# Changes to a helical minibinder against a PTS subunit IIA

The starting design was a 63-residue minibinder that laid two helices across a largely helical face of its target, the PTS lactose/cellobiose transporter subunit IIA from Eubacteriales.

Target sequence: MAELLYCDDDEIVQVAMQIIIESGEARKSIAQALDFIAVFDFENARLQISEANQHICKAHNAQTARMQAEISQANPFTPSILFNHAQDTLMTVMSEIHLTEKHLTVFENFYKLLPAKEEK

Starting binder sequence: MEFDKFEYLRDLVELLEEAQKKYKEAVKEVKKKGKKAIKELKRAGRILFRVLRQLYYAIVLFF

Structure prediction before any mutation:
Amino acid sequence: MAELLYCDDDEIVQVAMQIIIESGEARKSIAQALDFIAVFDFENARLQISEANQHICKAHNAQTARMQAEISQANPFTPSILFNHAQDTLMTVMSEIHLTEKHLTVFENFYKLLPAKEEK
Amino acid sequence: MEFDKFEYLRDLVELLEEAQKKYKEAVKEVKKKGKKAIKELKRAGRILFRVLRQLYYAIVLFF
């Protein structure tokens, strides 16, 4: 019933939601990485950045598979504010990861300049 | 599943090349058939823009 009244492209909504969910999971990992940086636990911060990147890979794969399907006409082109939002969210989270990597580098280098007698 | 910035960009460049080909084909169809082919030109243009936007943002982010 509903599909006769609306666009029948449920897949683009599902793809957009996958991108948003994976981006959100990446964002959670980045928050944890920043928490580890705050206490100079750079090893665990790196593990969380790696986890965030795994989620980004999944989001990227979903994004490119859908765009390829639109180009090849295996899927129709469907204008979608939700899909545009998903792509913007992905890029925003990738920028957050990049910034977190820079934070790690800066604070790790600064930490190496400290005398090795107070921190373990 | 390691993230590779160059693979990310390569994927988008390949999509861009395919979308550009479809757009050029659509332009040729408008020249031949006129207004009958405008819907396909609009579709191909919107797809091209979708891909180009993502490639632009990725370039700005990575470089």

The binder's first helix ran along the target from His60 to Ile71. Its second stretched from the target's Phe77 loop, over Met67, to Met91 and Met94, while its N-terminal loop lay near target Cys57. Every structure and effect described here comes from a prediction of the interface, not from a measurement.

## Trial 1: D11N and R50W

D11N and R50W together ranked far worse than the start. On the binder's first helix, Asp11 had hydrogen-bonded to target His60. On the second, Arg50 had formed a salt bridge with target Glu70, bonded to the Thr78 backbone and rested against Met67, Phe77 and Phe83. Both changes removed a charge, but the variant could not be placed reliably, and neither could be singled out.

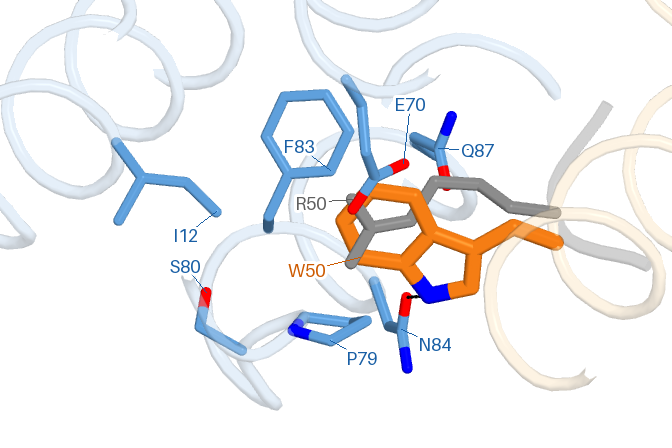
R50W near target Glu70, Phe83 and Asn84, with the old side chain gray, the new one orange and target residues blue. Throughout, dashed lines are the polar contacts of just the one model drawn; the text follows the consensus of the predictions, so the two can differ.

## Trial 2: R50M and L61P

The calculation disfavored R50M with L61P. Methionine can mimic the greasy stem of the binder's Arg50 but not its charged tip. Binder Leu61 had covered target Met91, Met94 and Ser95, and proline could have distorted the end of the second helix. With no dependable model of the complex, both explanations remained conjecture.

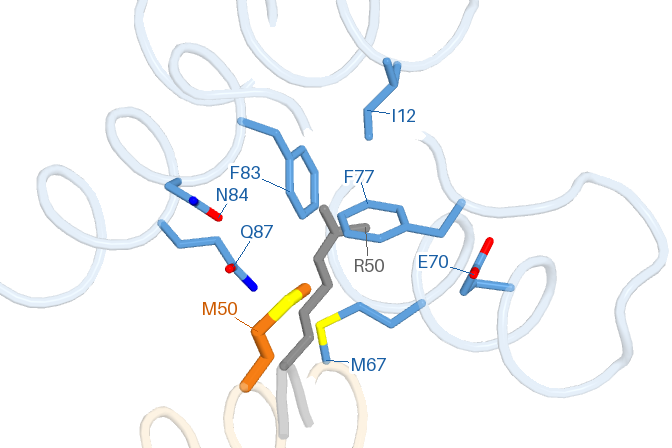
R50M beside target Met67, Glu70, Phe77 and Phe83.

## Trial 3: E18I and I47Y

Combining E18I with I47Y was expected to reduce affinity sharply. Binder Glu18 had touched target Ile71, while binder Ile47 sat among the target's Glu70, Ile71 and Phe77. A tyrosine ring may have been too large there, although the binder's placement was uncertain and E18I could also have contributed.

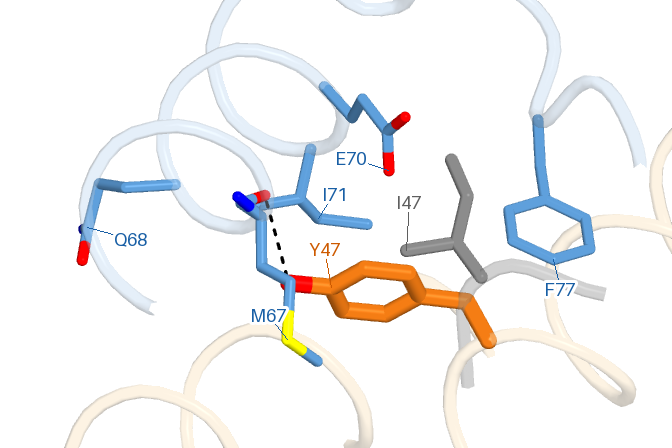
I47Y among target Met67, Glu70, Ile71 and Phe77.

## Trial 4: R50W and Q54T

R50W paired with Q54T ranked far below the starting design. Binder Gln54, one helical turn from Arg50, had hydrogen-bonded to target Gln63 and leaned on Gln87. The pair thus replaced neighboring long polar side chains, and no trustworthy arrangement emerged to show what their replacements did.

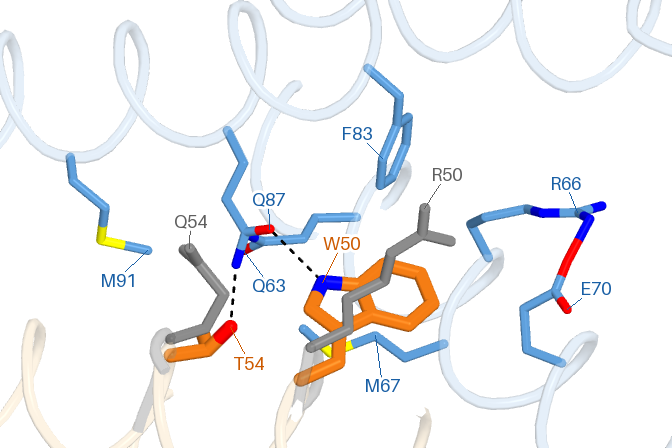
R50W and Q54T with target Gln63, Met67, Glu70 and Gln87.

## Trial 5: L15P

L15P was strongly disfavored by the calculation. From the middle of the binder's first helix, Leu15 had nestled against target Thr64, Met67, Gln68 and Ile71. Proline offers less hydrophobic reach and lacks the backbone NH that a helix needs, so it probably harmed both packing and fold, though the complex was too uncertain to confirm this.

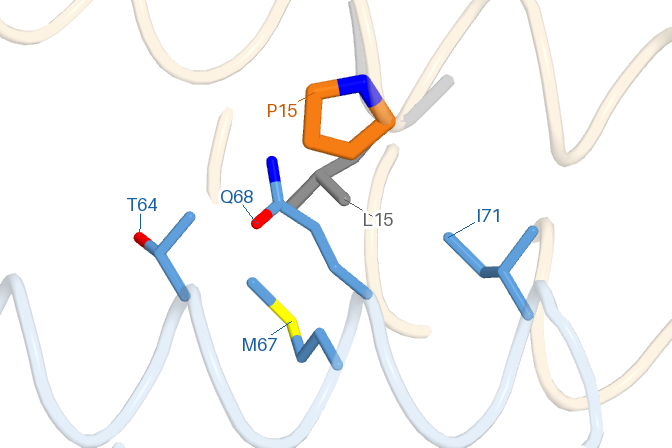
L15P opposite target Thr64, Met67, Gln68 and Ile71.

## Trial 6: F3K and I47V

F3K with I47V ranked better than the start and became the running best. In the binder's N-terminal loop, Phe3 had lain against target Asn53, Ile56, Cys57 and Met94. Lys3 kept Cys57 and added a hydrogen bond to target Asn61, while binder Glu2 settled against target Ser50 and Asn53. Binder Tyr8 gained contact with target Cys57 but lost its bond to Gln63.

The smaller Val47 retained the target partners of Ile47. A loop better matched to this polar surface was therefore a plausible explanation, but the two changes were not separated.

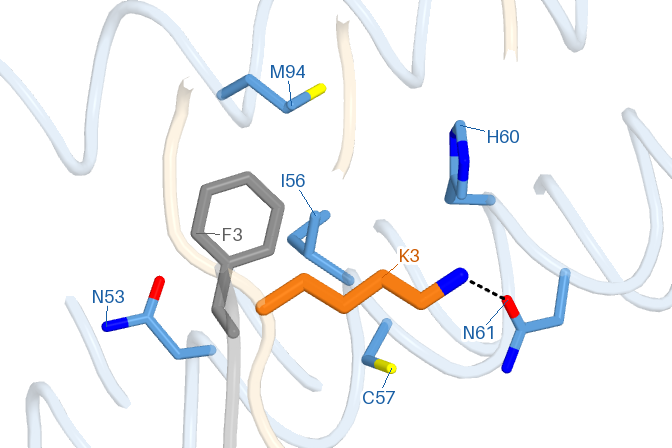
F3K near target Asn53, Ile56, Cys57, Asn61 and Met94.

## Trial 7: Q54T

On its own, Q54T was expected to reduce affinity greatly relative to the running best. Binder Gln54 had spanned target Gln63, Met67 and Gln87, hydrogen-bonding to Gln63. Thr54 still touched Met67 and bonded to Gln87, but no longer reached Gln63. The site appeared to need glutamine's length and amide, and threonine's lower helix propensity may have added to the cost.

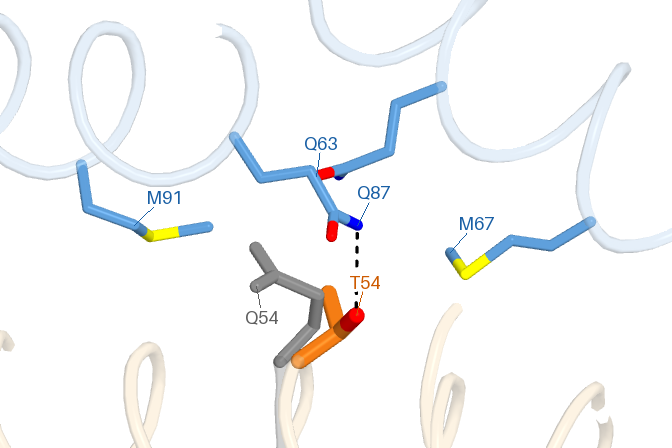
Q54T with target Gln63, Met67, Gln87 and Met91.

## Trial 8: R50W

R50W alone ranked far worse than the running best. Binder Trp50 preserved arginine's packing against target Met67, Glu70, Phe77 and Phe83, bonded to Asn84, and removed a positive charge from near Arg66. However, its salt bridge to Glu70 and bond to the Thr78 backbone were gone, and binder Arg46 and Val47 lost touch with target Phe77. Binder Arg43 picked up a salt bridge to target Glu70, which apparently could not compensate.

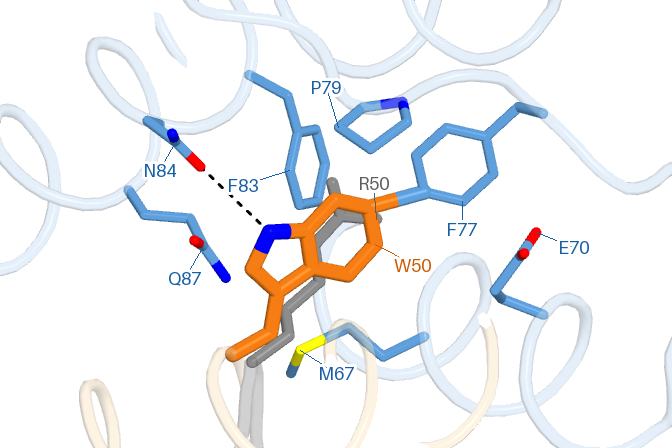
R50W surrounded by target Met67, Glu70, Phe77, Phe83 and Asn84.

## Trial 9: E18Q and R50W

The calculation heavily disfavored E18Q together with R50W. Binder Gln18 kept the hydrogen bond that Glu18 made to target Gln68 in the running best, and also touched Ile71. Binder Trp50 again bonded to target Asn84 in place of Glu70 and Thr78. Since R50W had been so costly alone, it could account for this result without E18Q.

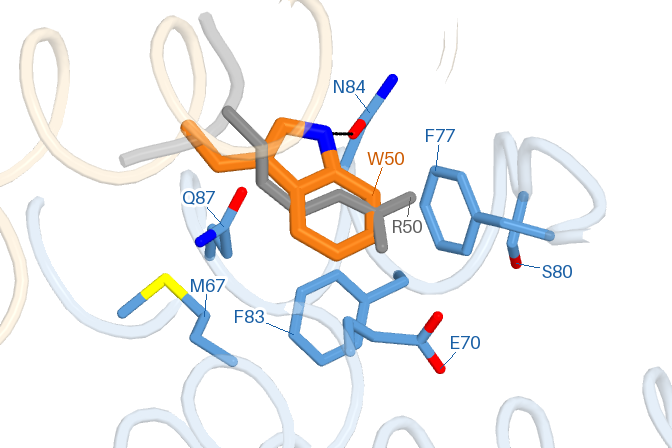
R50W with target Glu70, Phe77, Phe83 and Asn84.

## Trial 10: K3E and R43K

K3E and R43K jointly ranked worse than the running best. Binder Glu3 had no stable partner, giving up target Cys57 and Asn61, and binder Glu2 let go of target Ser50 and Asn53. On the binder's second helix, Arg43 had bonded to the backbone of target Glu70 and rested on Gln73, whereas the shorter Lys43 only grazed Phe77. Either loss could have mattered.

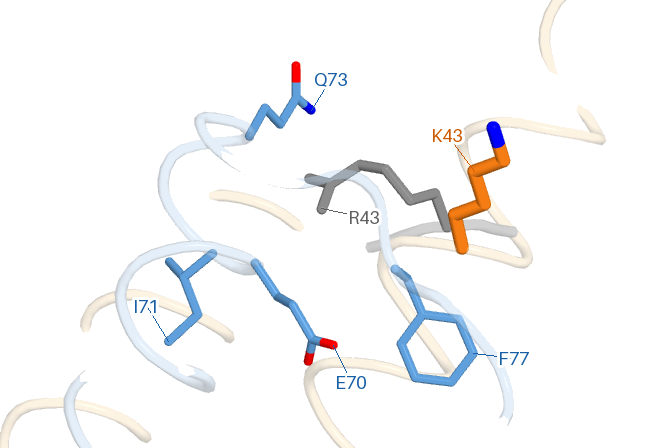
R43K near target Glu70, Ile71, Gln73 and Phe77.

## Trial 11: R50W and Q54T

Applied to the running best, R50W plus Q54T was expected to reduce affinity substantially. Binder Trp50 lay against target Arg66, Met67, Phe77, Phe83 and Gln87, and binder Thr54 against Met67, but neither kept its predecessor's polar bonds. Binder Tyr8 regained its bond to target Gln63, while Glu2 lost its hold. Extra packing did not appear to replace the central polar links.

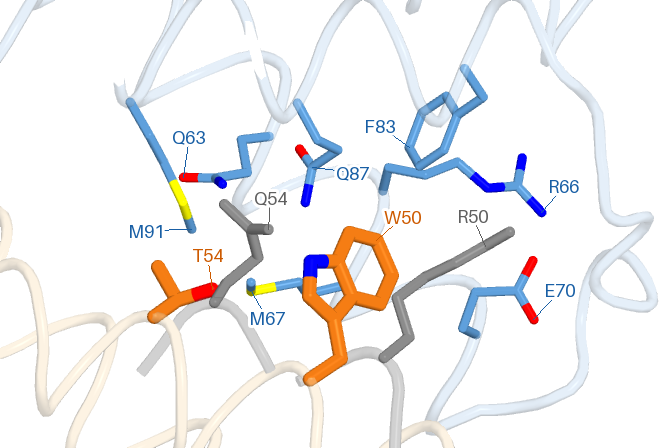
R50W and Q54T amid target Gln63, Arg66, Met67, Phe83 and Gln87.

## Trial 12: Y57M and A58M

Y57M with A58M was expected to enhance affinity, and this design became the running best. Late in the binder's second helix, Met57 kept the contact that Tyr57 had made with target Met91. Binder Ala58 had scarcely reached that residue, whereas Met58 lay against both target Met91 and Met94. Binder Phe62 gained target Ser95 as Leu61 withdrew from Met94 and Ser95. Flexible, nonpolar methionines probably fitted this hydrophobic patch more closely.

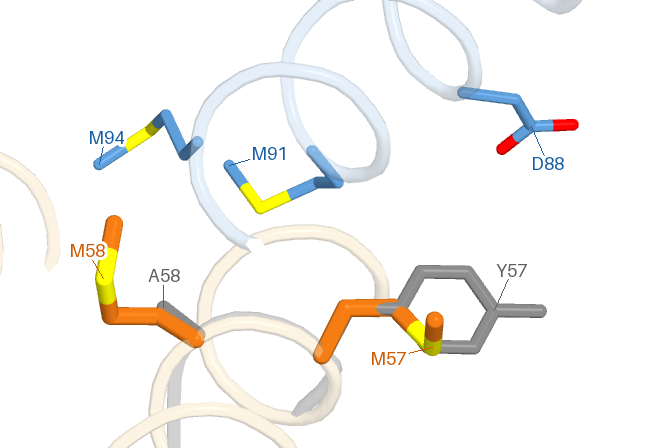
Y57M and A58M facing target Asp88, Met91 and Met94.

## Trial 13: M58A

The reversion M58A was disfavored by the calculation. Binder Ala58 lost target Met94 and only brushed Met91, and binder Phe62 slipped off target Ser95. Because Met57 stayed in place, this isolated a contribution from Met58, most likely through filling space that a methyl group left open.

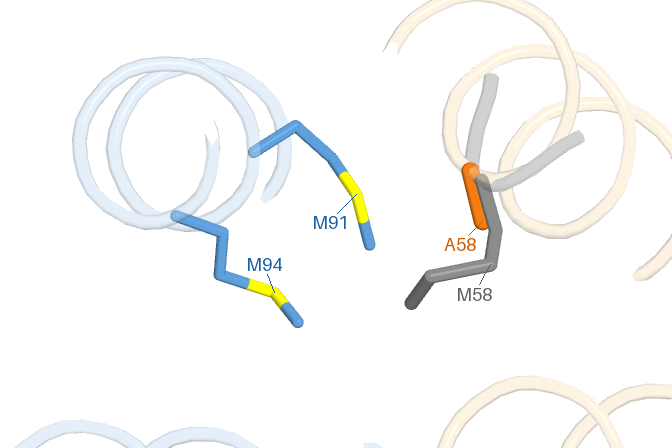
M58A opposite target Met91 and Met94.

## Trial 14: F62L

F62L ranked better and was carried forward as the running best. Near the binder's C-terminus, Phe62 had lain against target Met94, Ser95 and His98, while Leu62 made only glancing contact with His98. Meanwhile, binder Leu61 recovered target Met94 and Ser95. The smaller side chain may have let its neighbor settle, making the benefit indirect.

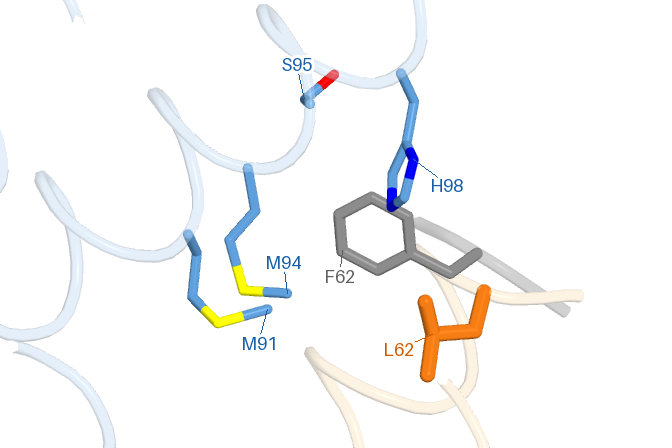
F62L near target Met91, Met94, Ser95 and His98.

## Trial 15: R50W

In this background, R50W ranked far worse than the running best. Binder Trp50 touched target Met67 and Phe77 and bonded to Asn84, but lost Glu70, Thr78 and Phe83. Binder Leu15, Val47 and Val51 also lost contact with target Ile71, Phe77 and Met67, respectively. The rigid, neutral ring seemed to unsettle nearby packing as well as removing the charge pair.

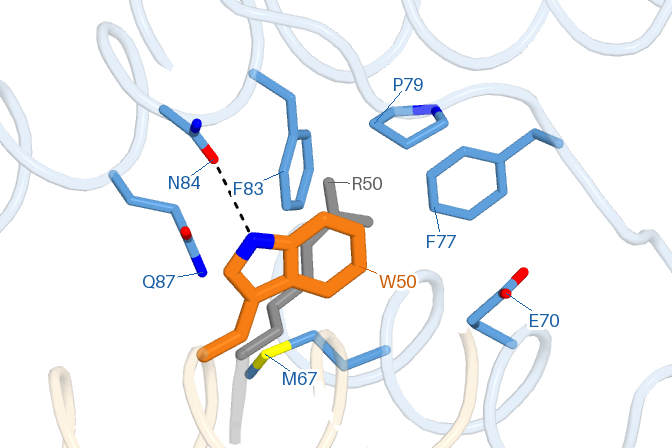
R50W beside target Met67, Glu70, Phe77, Phe83 and Asn84.

## Trial 16: R53M

A large reduction in affinity was expected from R53M. Binder Arg53 had formed a salt bridge with target Asp88, whereas Met53 found no lasting partner. Binder Arg50 took up Asp88 and Gln87, while binder Arg43 and Val47 lost target Gln73 and Phe77. This suggested that the acidic site needed its own positive partner, and that borrowing Arg50 strained the interface elsewhere.

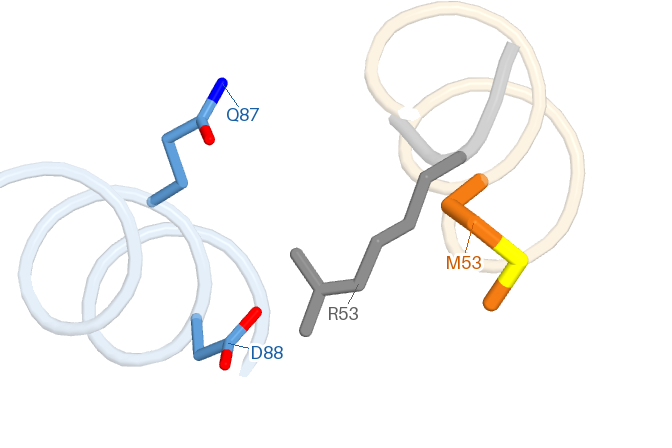
R53M next to target Gln87 and Asp88.

## Trial 17: Q54T and M57K

Q54T combined with M57K was strongly disfavored by the calculation. The changes removed the binder glutamine that bonded to target Gln63 and put a charge where binder Met57 had met target Met91. No reliable complex was obtained, and because Q54T had already been costly alone, the lysine's effect remained unknown.

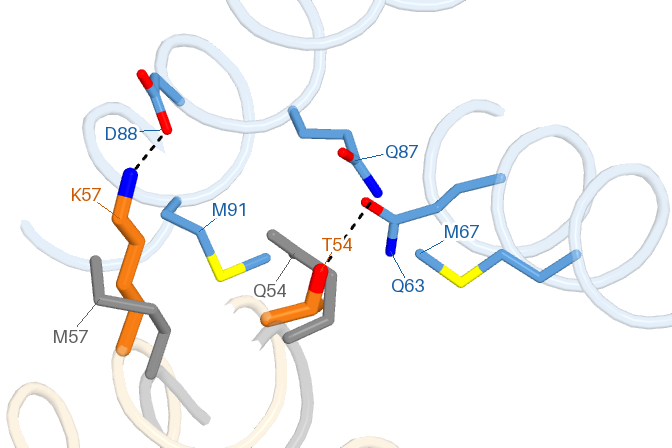
Q54T and M57K with target Gln63, Gln87, Asp88 and Met91.

## Trial 18: D11T and L12V

D11T and L12V together ranked far worse than the running best. Both binder positions had engaged target His60, Asp11 by a hydrogen bond and Leu12 by packing. Adjacent beta-branched residues might have weakened the first helix or fitted His60 poorly, but the binder's position was too uncertain to tell.

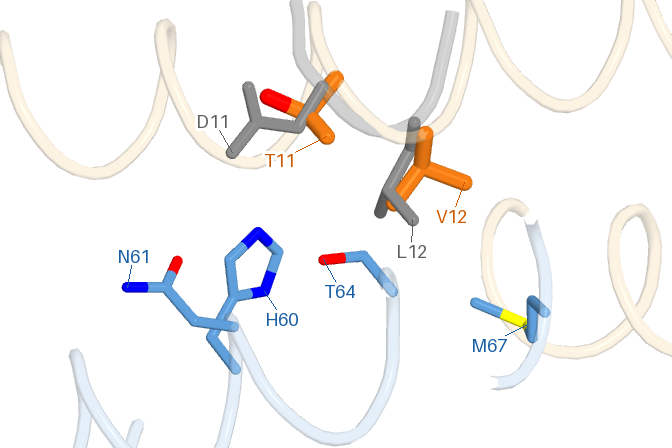
D11T and L12V near target His60, Asn61, Thr64 and Met67.

## The overall best and what the target wants

The best design came from trial 14 and carried F3K, I47V, Y57M, A58M and F62L. It ranked far better than the start, with a confidently predicted interface.

Final binder sequence: MEKDKFEYLRDLVELLEEAQKKYKEAVKEVKKKGKKAIKELKRAGRVLFRVLRQLYMMIVLLF

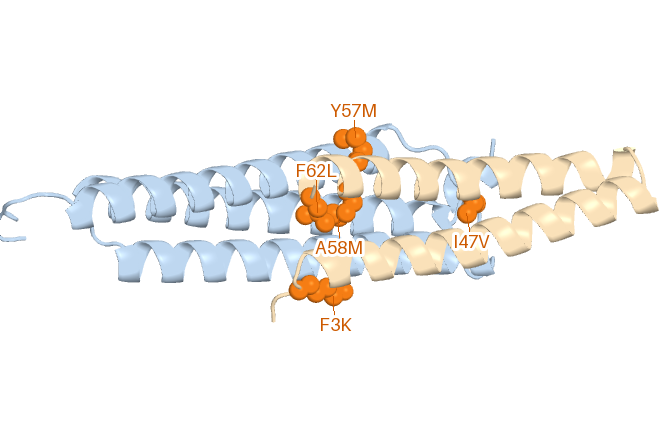
The final complex, with the target pale blue, the binder pale orange and side chains that differ from the start as orange spheres.

The predictions favored a polar core on the binder's second helix: Arg50 for target Glu70 and the Thr78 backbone, Arg53 for target Asp88, and Gln54 for target Gln63. Around it they favored nonpolar packing, with binder Leu15 against target Met67 and Ile71, and binder Met58 and Leu61 over target Met91 and Met94. At binder position 62, leucine was preferred to phenylalanine. Support for binder Lys3, Asp11, Leu12, Arg43, Val47 and Met57 was less direct, since they were changed only in pairs.

The calculations argued against tryptophan at binder position 50, an uncharged methionine at 53, the shorter threonine at 54, alanine at 58, and proline within the first helix. As modelled, this target preferred long polar side chains at its charged and amide-bearing center, flanked by well-fitted aliphatic ones.